User: The target is an RBR-type E3 ubiquitin transferase from Cypriniformes.

Target sequence: MTENNDLKKFTPFDKDIKLVSKPNDLDPFDKDLSILRAELSCGHVTDPEALISCCKAQLDYGKTEFKCPLCEEEWPYDEVRKLAKLTIEEQSSFEEQLGTNTVKKKVDFRECPGCGTLIERSDDSNLNVRCSVCTVKTGKAYEFCWQCMREWKEPQLQADRCGNAGCFIDQKLLRECLMITLENGAQCPKIRKCPSCGMLIEHDNTGCNNMECPECENTFCFICLKPEHNYYNFLPCTLAPRQLNTESESE

Starting minibinder: MSDDDLEVLEYEVEASSPKQALFRALARYAELRRQVLAGSNRLLIVTDRDGDNIYTVRVSRDPEELLR

Folding the sequences together gives this model.
């Protein structure tokens, strides 16, 4: 395979670029004055490969803009694209990375379930979100839950409870509930999340390891969270850890 | 720009999906990126113009302007 660094050079035919015969400011070992290089808007001199490497490192570090490492001046993306001679594939990669870095830093956009408008939420402590577009469109307030993305049902306007079945799992209850001791001497948390439907279930204090979910009728062992096994309380099984919020941590 | 308080800012990008359109617009338009990073009650709609892989990214604080 031929290496790409031999394919990206400036020639006198490159248009709308300030071509210079000066050493590469971004690569101190690149001093050959017979090679054409480009002057960036900040005044520093580079070639396409040095510029690509520098900008790629900034993107990998999570930056949302390109800056000269020598003088801190911003390099507009249009300039980087042109002077680095980015291919269509490289442009797509840079653009995706810039967009991803931007969204990760300070922004959580989600689609309104009522109208599809992307709504920015800057306050991550409030699950109740009002879509002003839906409200204007219909003349009635439209609110939805940021967590489950369903219309808000709780009339008391609690910021942490939307009223939708299966949406709100009280992390405090799962994490902090007391341990109980079953008839067989095994211990398990007093409260578990149903492995099938996610409903919070408090042990009925009968001493039995198996509990039936009142929502979906799934029966499972409170000790290990596996499907119902051995109705007799003396068959050993391994205590499953306390369930944490969300399936994104369903390792 | 001083006119971004009550007006619609609009950008067009070629993309294969609304998500890609948003990411490309954020990369290509520094003003959009700065507004998003500033974190101020802005509404954003990404629409497929006519199924031609051209998306319009519109942003405003005024839902009536966004809906026009």

Model: All structures and changes in binding described here are predicted, not measured.

User: Is Arg33Leu in the binder worth making?

Model: Probably not; binding is predicted to fall. Arg33, in the binder's second helix, hydrogen-bonds to the backbone of target Thr64. A leucine side chain cannot do that, which may be why this design has no reliable modelled pose.

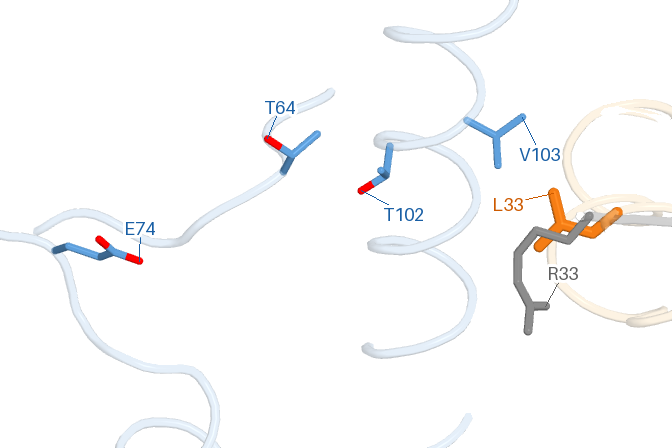
Arg33Leu, with the old side chain gray, the new one orange, and target Thr64, Glu74, Thr102 and Val103 blue. Each close-up shows one of several predicted models, with close polar atoms joined by dashes; the text follows the consensus of the predictions, so the two can differ.

User: What does Phe23Leu do to affinity?

Model: It raises predicted affinity, so this becomes the parent sequence. Both side chains pack from the binder's first helix against target Glu96 and Gly99. Elsewhere, binder Leu67 gains target Ser132, while binder Leu43 and Leu44 lose target Val133 and Leu118, respectively. These contacts do not explain the gain.

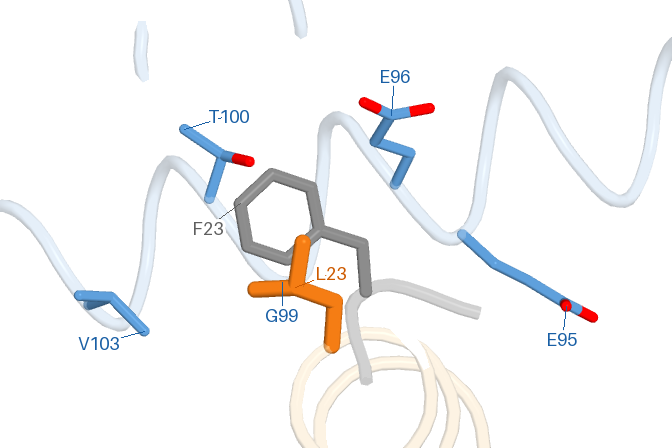
Phe23Leu beside target Glu96 and Gly99.

User: Would you keep Thr47Ile or drop it?

Model: Keep it in the parent sequence; predicted binding improves greatly. In the binder's second strand, threonine rests on target Val133, whereas isoleucine only grazes target Leu118. New hydrogen bonds join binder Gln20 to target Glu96, and the backbone of binder Asn41 and Arg42 to target Glu120. The benefit may therefore come indirectly, from how the binder sits.

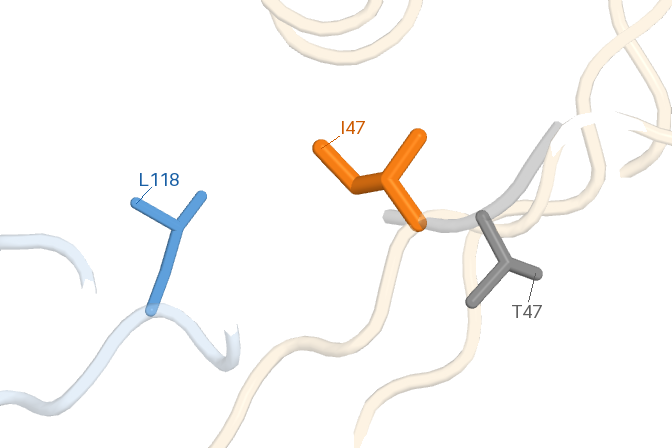
Thr47Ile near target Leu118, with the old binder laid onto the new pose.

User: How does Arg33Glu/Leu44Val alter the interaction?

Model: The predicted interaction is greatly diminished, and no dependable pose emerges. In the parent sequence, Arg33 contacts target Thr64 and Thr102, and strand residue Leu44 packs against target Thr117 and Ile119. Either the reversed charge or the shorter hydrophobic side chain could be responsible.

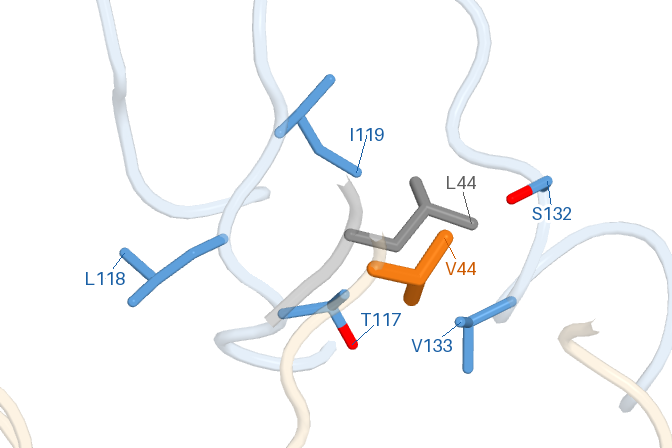
Leu44Val with target Thr117, Leu118 and Ile119.

User: Can Arg28Asn out-bind the parent sequence?

Model: No, it is predicted to fall far short. Arg28, in the binder's first helix, lies against target Tyr77 and forms a salt bridge with target Glu95. Asparagine keeps the tyrosine contact and hydrogen-bonds to target Arg81 and Glu95, but neutral bonds seem a poor replacement for the charge pair.

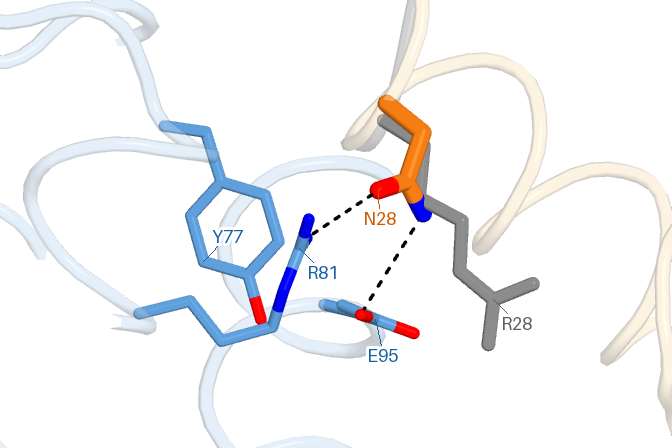
Arg28Asn with target Tyr77, Arg81 and Glu95.

User: I'm considering Leu26Ser. Is it worth it?

Model: Probably not; a large loss of binding is predicted. Leu26, in the binder's first helix, covers Gly99 and Thr102 on a target helix. With serine the binder cannot be placed with confidence, perhaps because a small polar group leaves that surface uncovered.

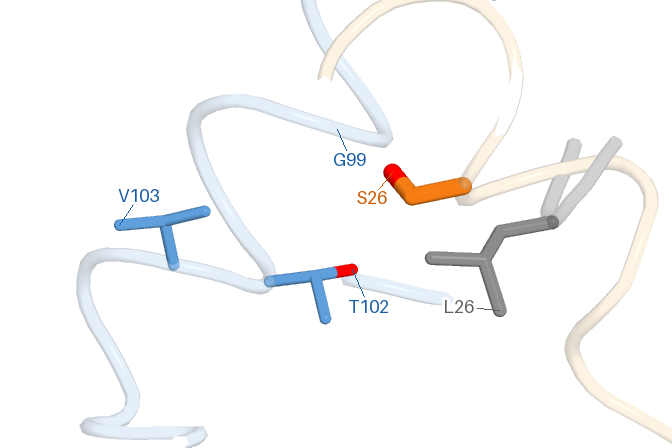
Leu26Ser facing target Gly99, Thr102 and Val103.

User: What happens to affinity with Ala27Thr/Leu67Tyr?

Model: It is predicted to drop. Binder Thr27 retains alanine's packing against target Glu95 and Leu98, reaches target Tyr77, and hydrogen-bonds to the target backbone at Glu95 and Gly99. In the binder's third helix, Tyr67 keeps target Lys137 but loses leucine's contacts with target Val133 and Val136. That hydrophobic loss may outweigh the gains, though neither substitution is tested alone.

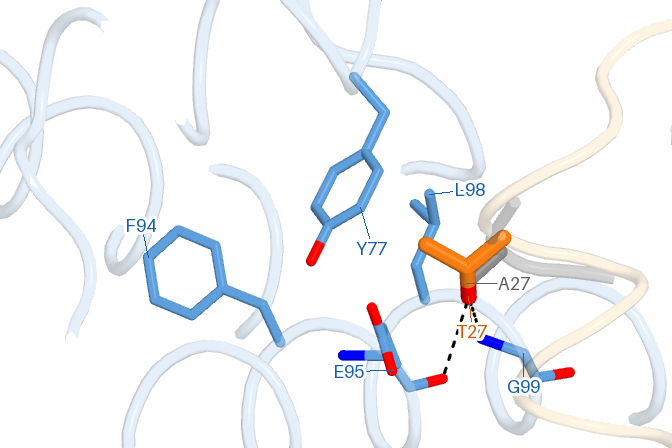
Ala27Thr among target Tyr77, Glu95, Leu98 and Gly99.

User: Should Leu26Asn be kept or dropped?

Model: Drop it; modelled binding suffers badly. Leucine's fit against target Gly99 and Thr102 gives way to an uncertain pose. Asparagine is nearer leucine's size than serine is, so polarity looks like part of the problem.

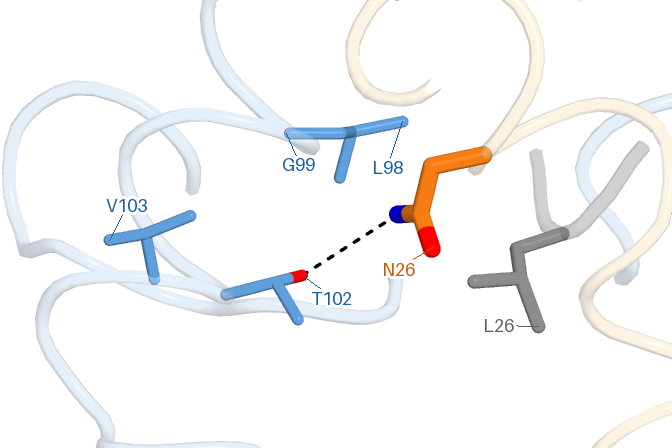
Leu26Asn with target Leu98, Gly99, Thr102 and Val103.

User: State how Arg28Glu changes the interaction.

Model: It is expected to be much weaker. Glutamate pairs with target Arg81, but puts a negative charge beside target Glu95, arginine's former partner. Hydrogen bonds to target Glu96 and Glu120 also disappear elsewhere. Together with the asparagine design, this suggests that the original salt bridge matters.

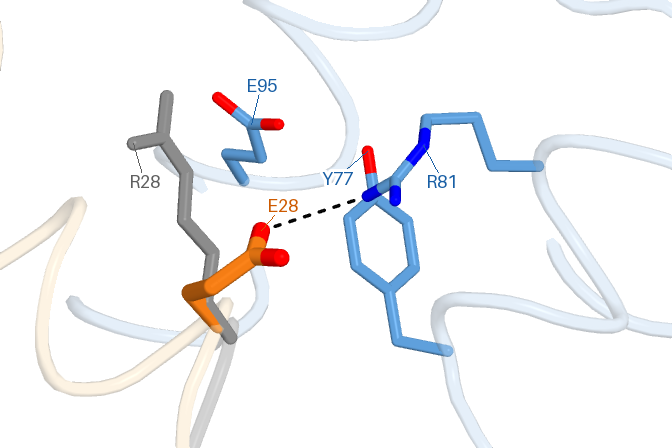
Arg28Glu with target Tyr77, Arg81 and Glu95.

User: Could Asn41Lys bind better than the parent sequence?

Model: No, the prediction is about a tie, and the parent sequence stays. Binder Asn41, in a loop, hydrogen-bonds through its backbone to target Glu120, which lysine merely brushes. That bond appears dispensable.

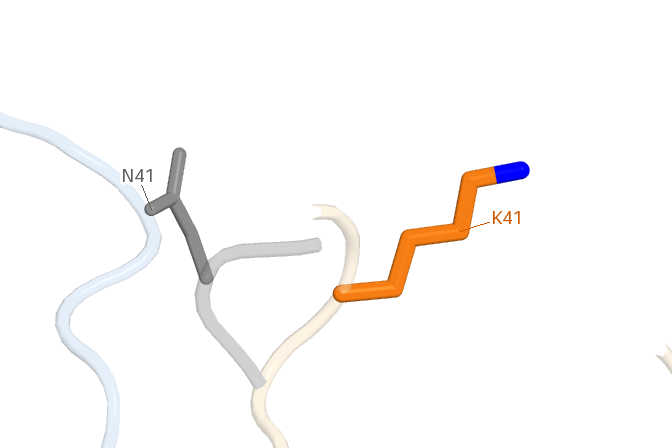
Asn41Lys, with the old binder laid onto the new pose.

User: Would Leu26Ala be worthwhile?

Model: Probably not; computed binding falls. Alanine loses target Thr102 and scarcely reaches target Gly99, although binder Leu22 and Leu23 now meet target Val103. The penalty is milder than with serine or asparagine, suggesting that this position needs both nonpolar character and bulk.

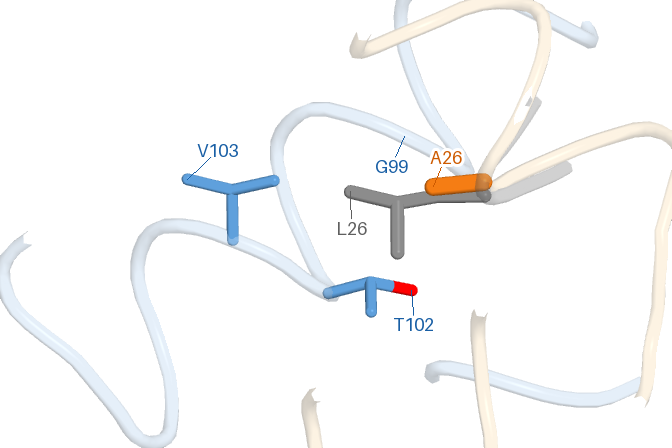
Leu26Ala opposite target Gly99, Thr102 and Val103.

User: How does Val36Phe/Ile45Leu affect affinity?

Model: Predicted affinity rises, and both substitutions join the parent sequence. In the binder's second helix, Val36 touches only target Phe109, while the larger ring also reaches target Thr102, Val103 and Lys106. Binder Leu45 preserves isoleucine's packing against target Phe109 and Leu118 and its backbone hydrogen bond to the latter. Binder Leu26 loses target Gly99. The ring's broader coverage is a plausible cause, but no design separates the two substitutions.

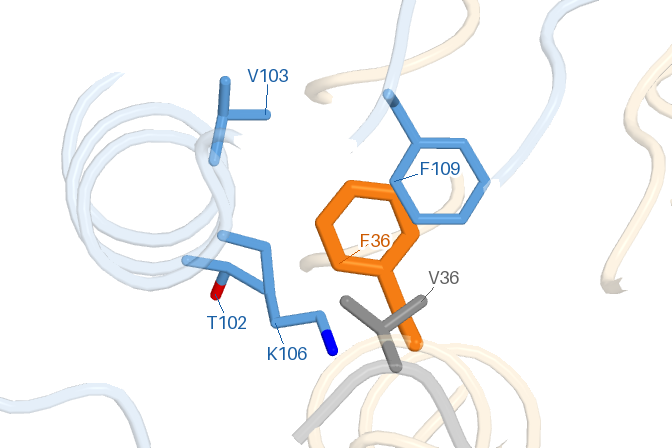
Val36Phe among target Thr102, Val103, Lys106 and Phe109.

User: Is Ala27Leu/Leu45Phe one to keep or drop?

Model: Drop it; predicted binding falls sharply, with no trustworthy pose. In the parent sequence, Ala27 sits against target Glu95 and Leu98, and Leu45 against target Phe109 and Leu118. Both replacements are larger, so crowding at either site is possible.

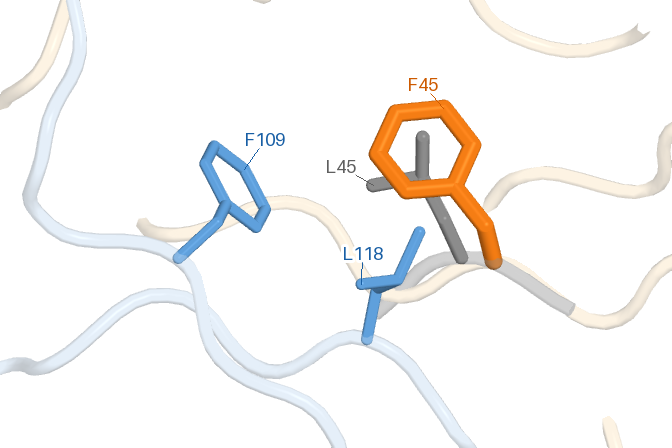
Leu45Phe by target Phe109 and Leu118, with the variant laid onto the earlier design's pose.

User: Describe the effect of Arg33Gln on the interaction.

Model: Predicted binding is essentially unaltered, so the parent sequence keeps arginine. Glutamine gives up the salt bridge to target Glu74, but retains the bond to target Thr64's backbone and hydrogen-bonds to target Thr102. Donating a hydrogen bond may matter more here than positive charge, which also fits the leucine and glutamate designs.

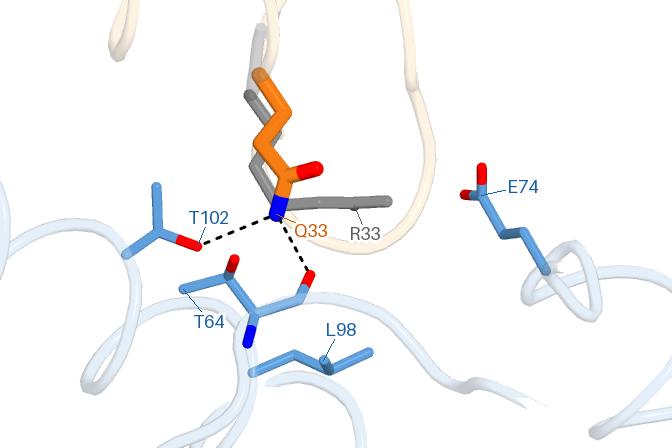
Arg33Gln with target Thr64, Glu74, Leu98 and Thr102.

User: Can Leu22Met/Leu23Gln out-bind the parent sequence?

Model: No, its predicted binding is far weaker. In the binder's first helix, Met22 settles against target Leu118, which leucine only skims, while Gln23 loosens leucine's contact with target Gly99. The binder shifts, and despite new packing by its Leu26 and Tyr29, its Gln20 and Arg24 lose their bonds to target Glu96 and Glu95, respectively. Either substitution might drive the shift.

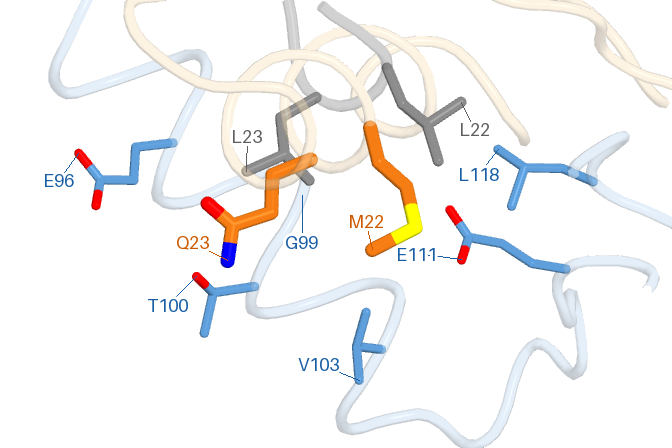
Leu22Met/Leu23Gln near target Glu96, Gly99, Val103 and Leu118.

User: Which design is best overall, and what does this target want from a binder?

Model: The best carries Phe23Leu/Val36Phe/Ile45Leu/Thr47Ile. It is predicted to bind far better than the start, with a confidently modelled interface.

Final sequence: MSDDDLEVLEYEVEASSPKQALLRALARYAELRRQFLAGSNRLLLVIDRDGDNIYTVRVSRDPEELLR

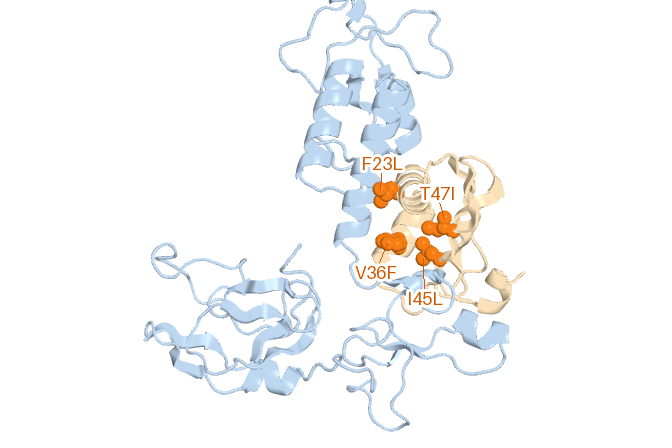
The final complex, with the target pale blue, the binder pale orange and the substituted side chains as orange spheres.

Along the target helix from Glu95 to Val103, the predictions favor nonpolar packing from binder Leu23, Leu26 and Ala27. Beside it, binder Arg24 and Arg28 pair with target Glu95. Binder position 33 appears to need a hydrogen-bond donor, arginine or glutamine, for target Thr64's backbone.

Around target Phe109, they favor aromatic Phe36 together with aliphatic Leu45 on the binder, whose backbone pairs with target Leu118 and Glu120. Isoleucine is preferred to threonine at binder position 47 despite little direct contact. Binder Pro63 and Leu67 supply hydrophobic cover for target Val133 and Val136.

In the binder, the predictions argue against small or polar residues at 26, losing the positive charge at 28, and leucine at 33. Larger residues at 27, along with Met22, Gln23, Glu33, Val44, Phe45 and Tyr67, are also suspect, though that evidence comes only from paired substitutions.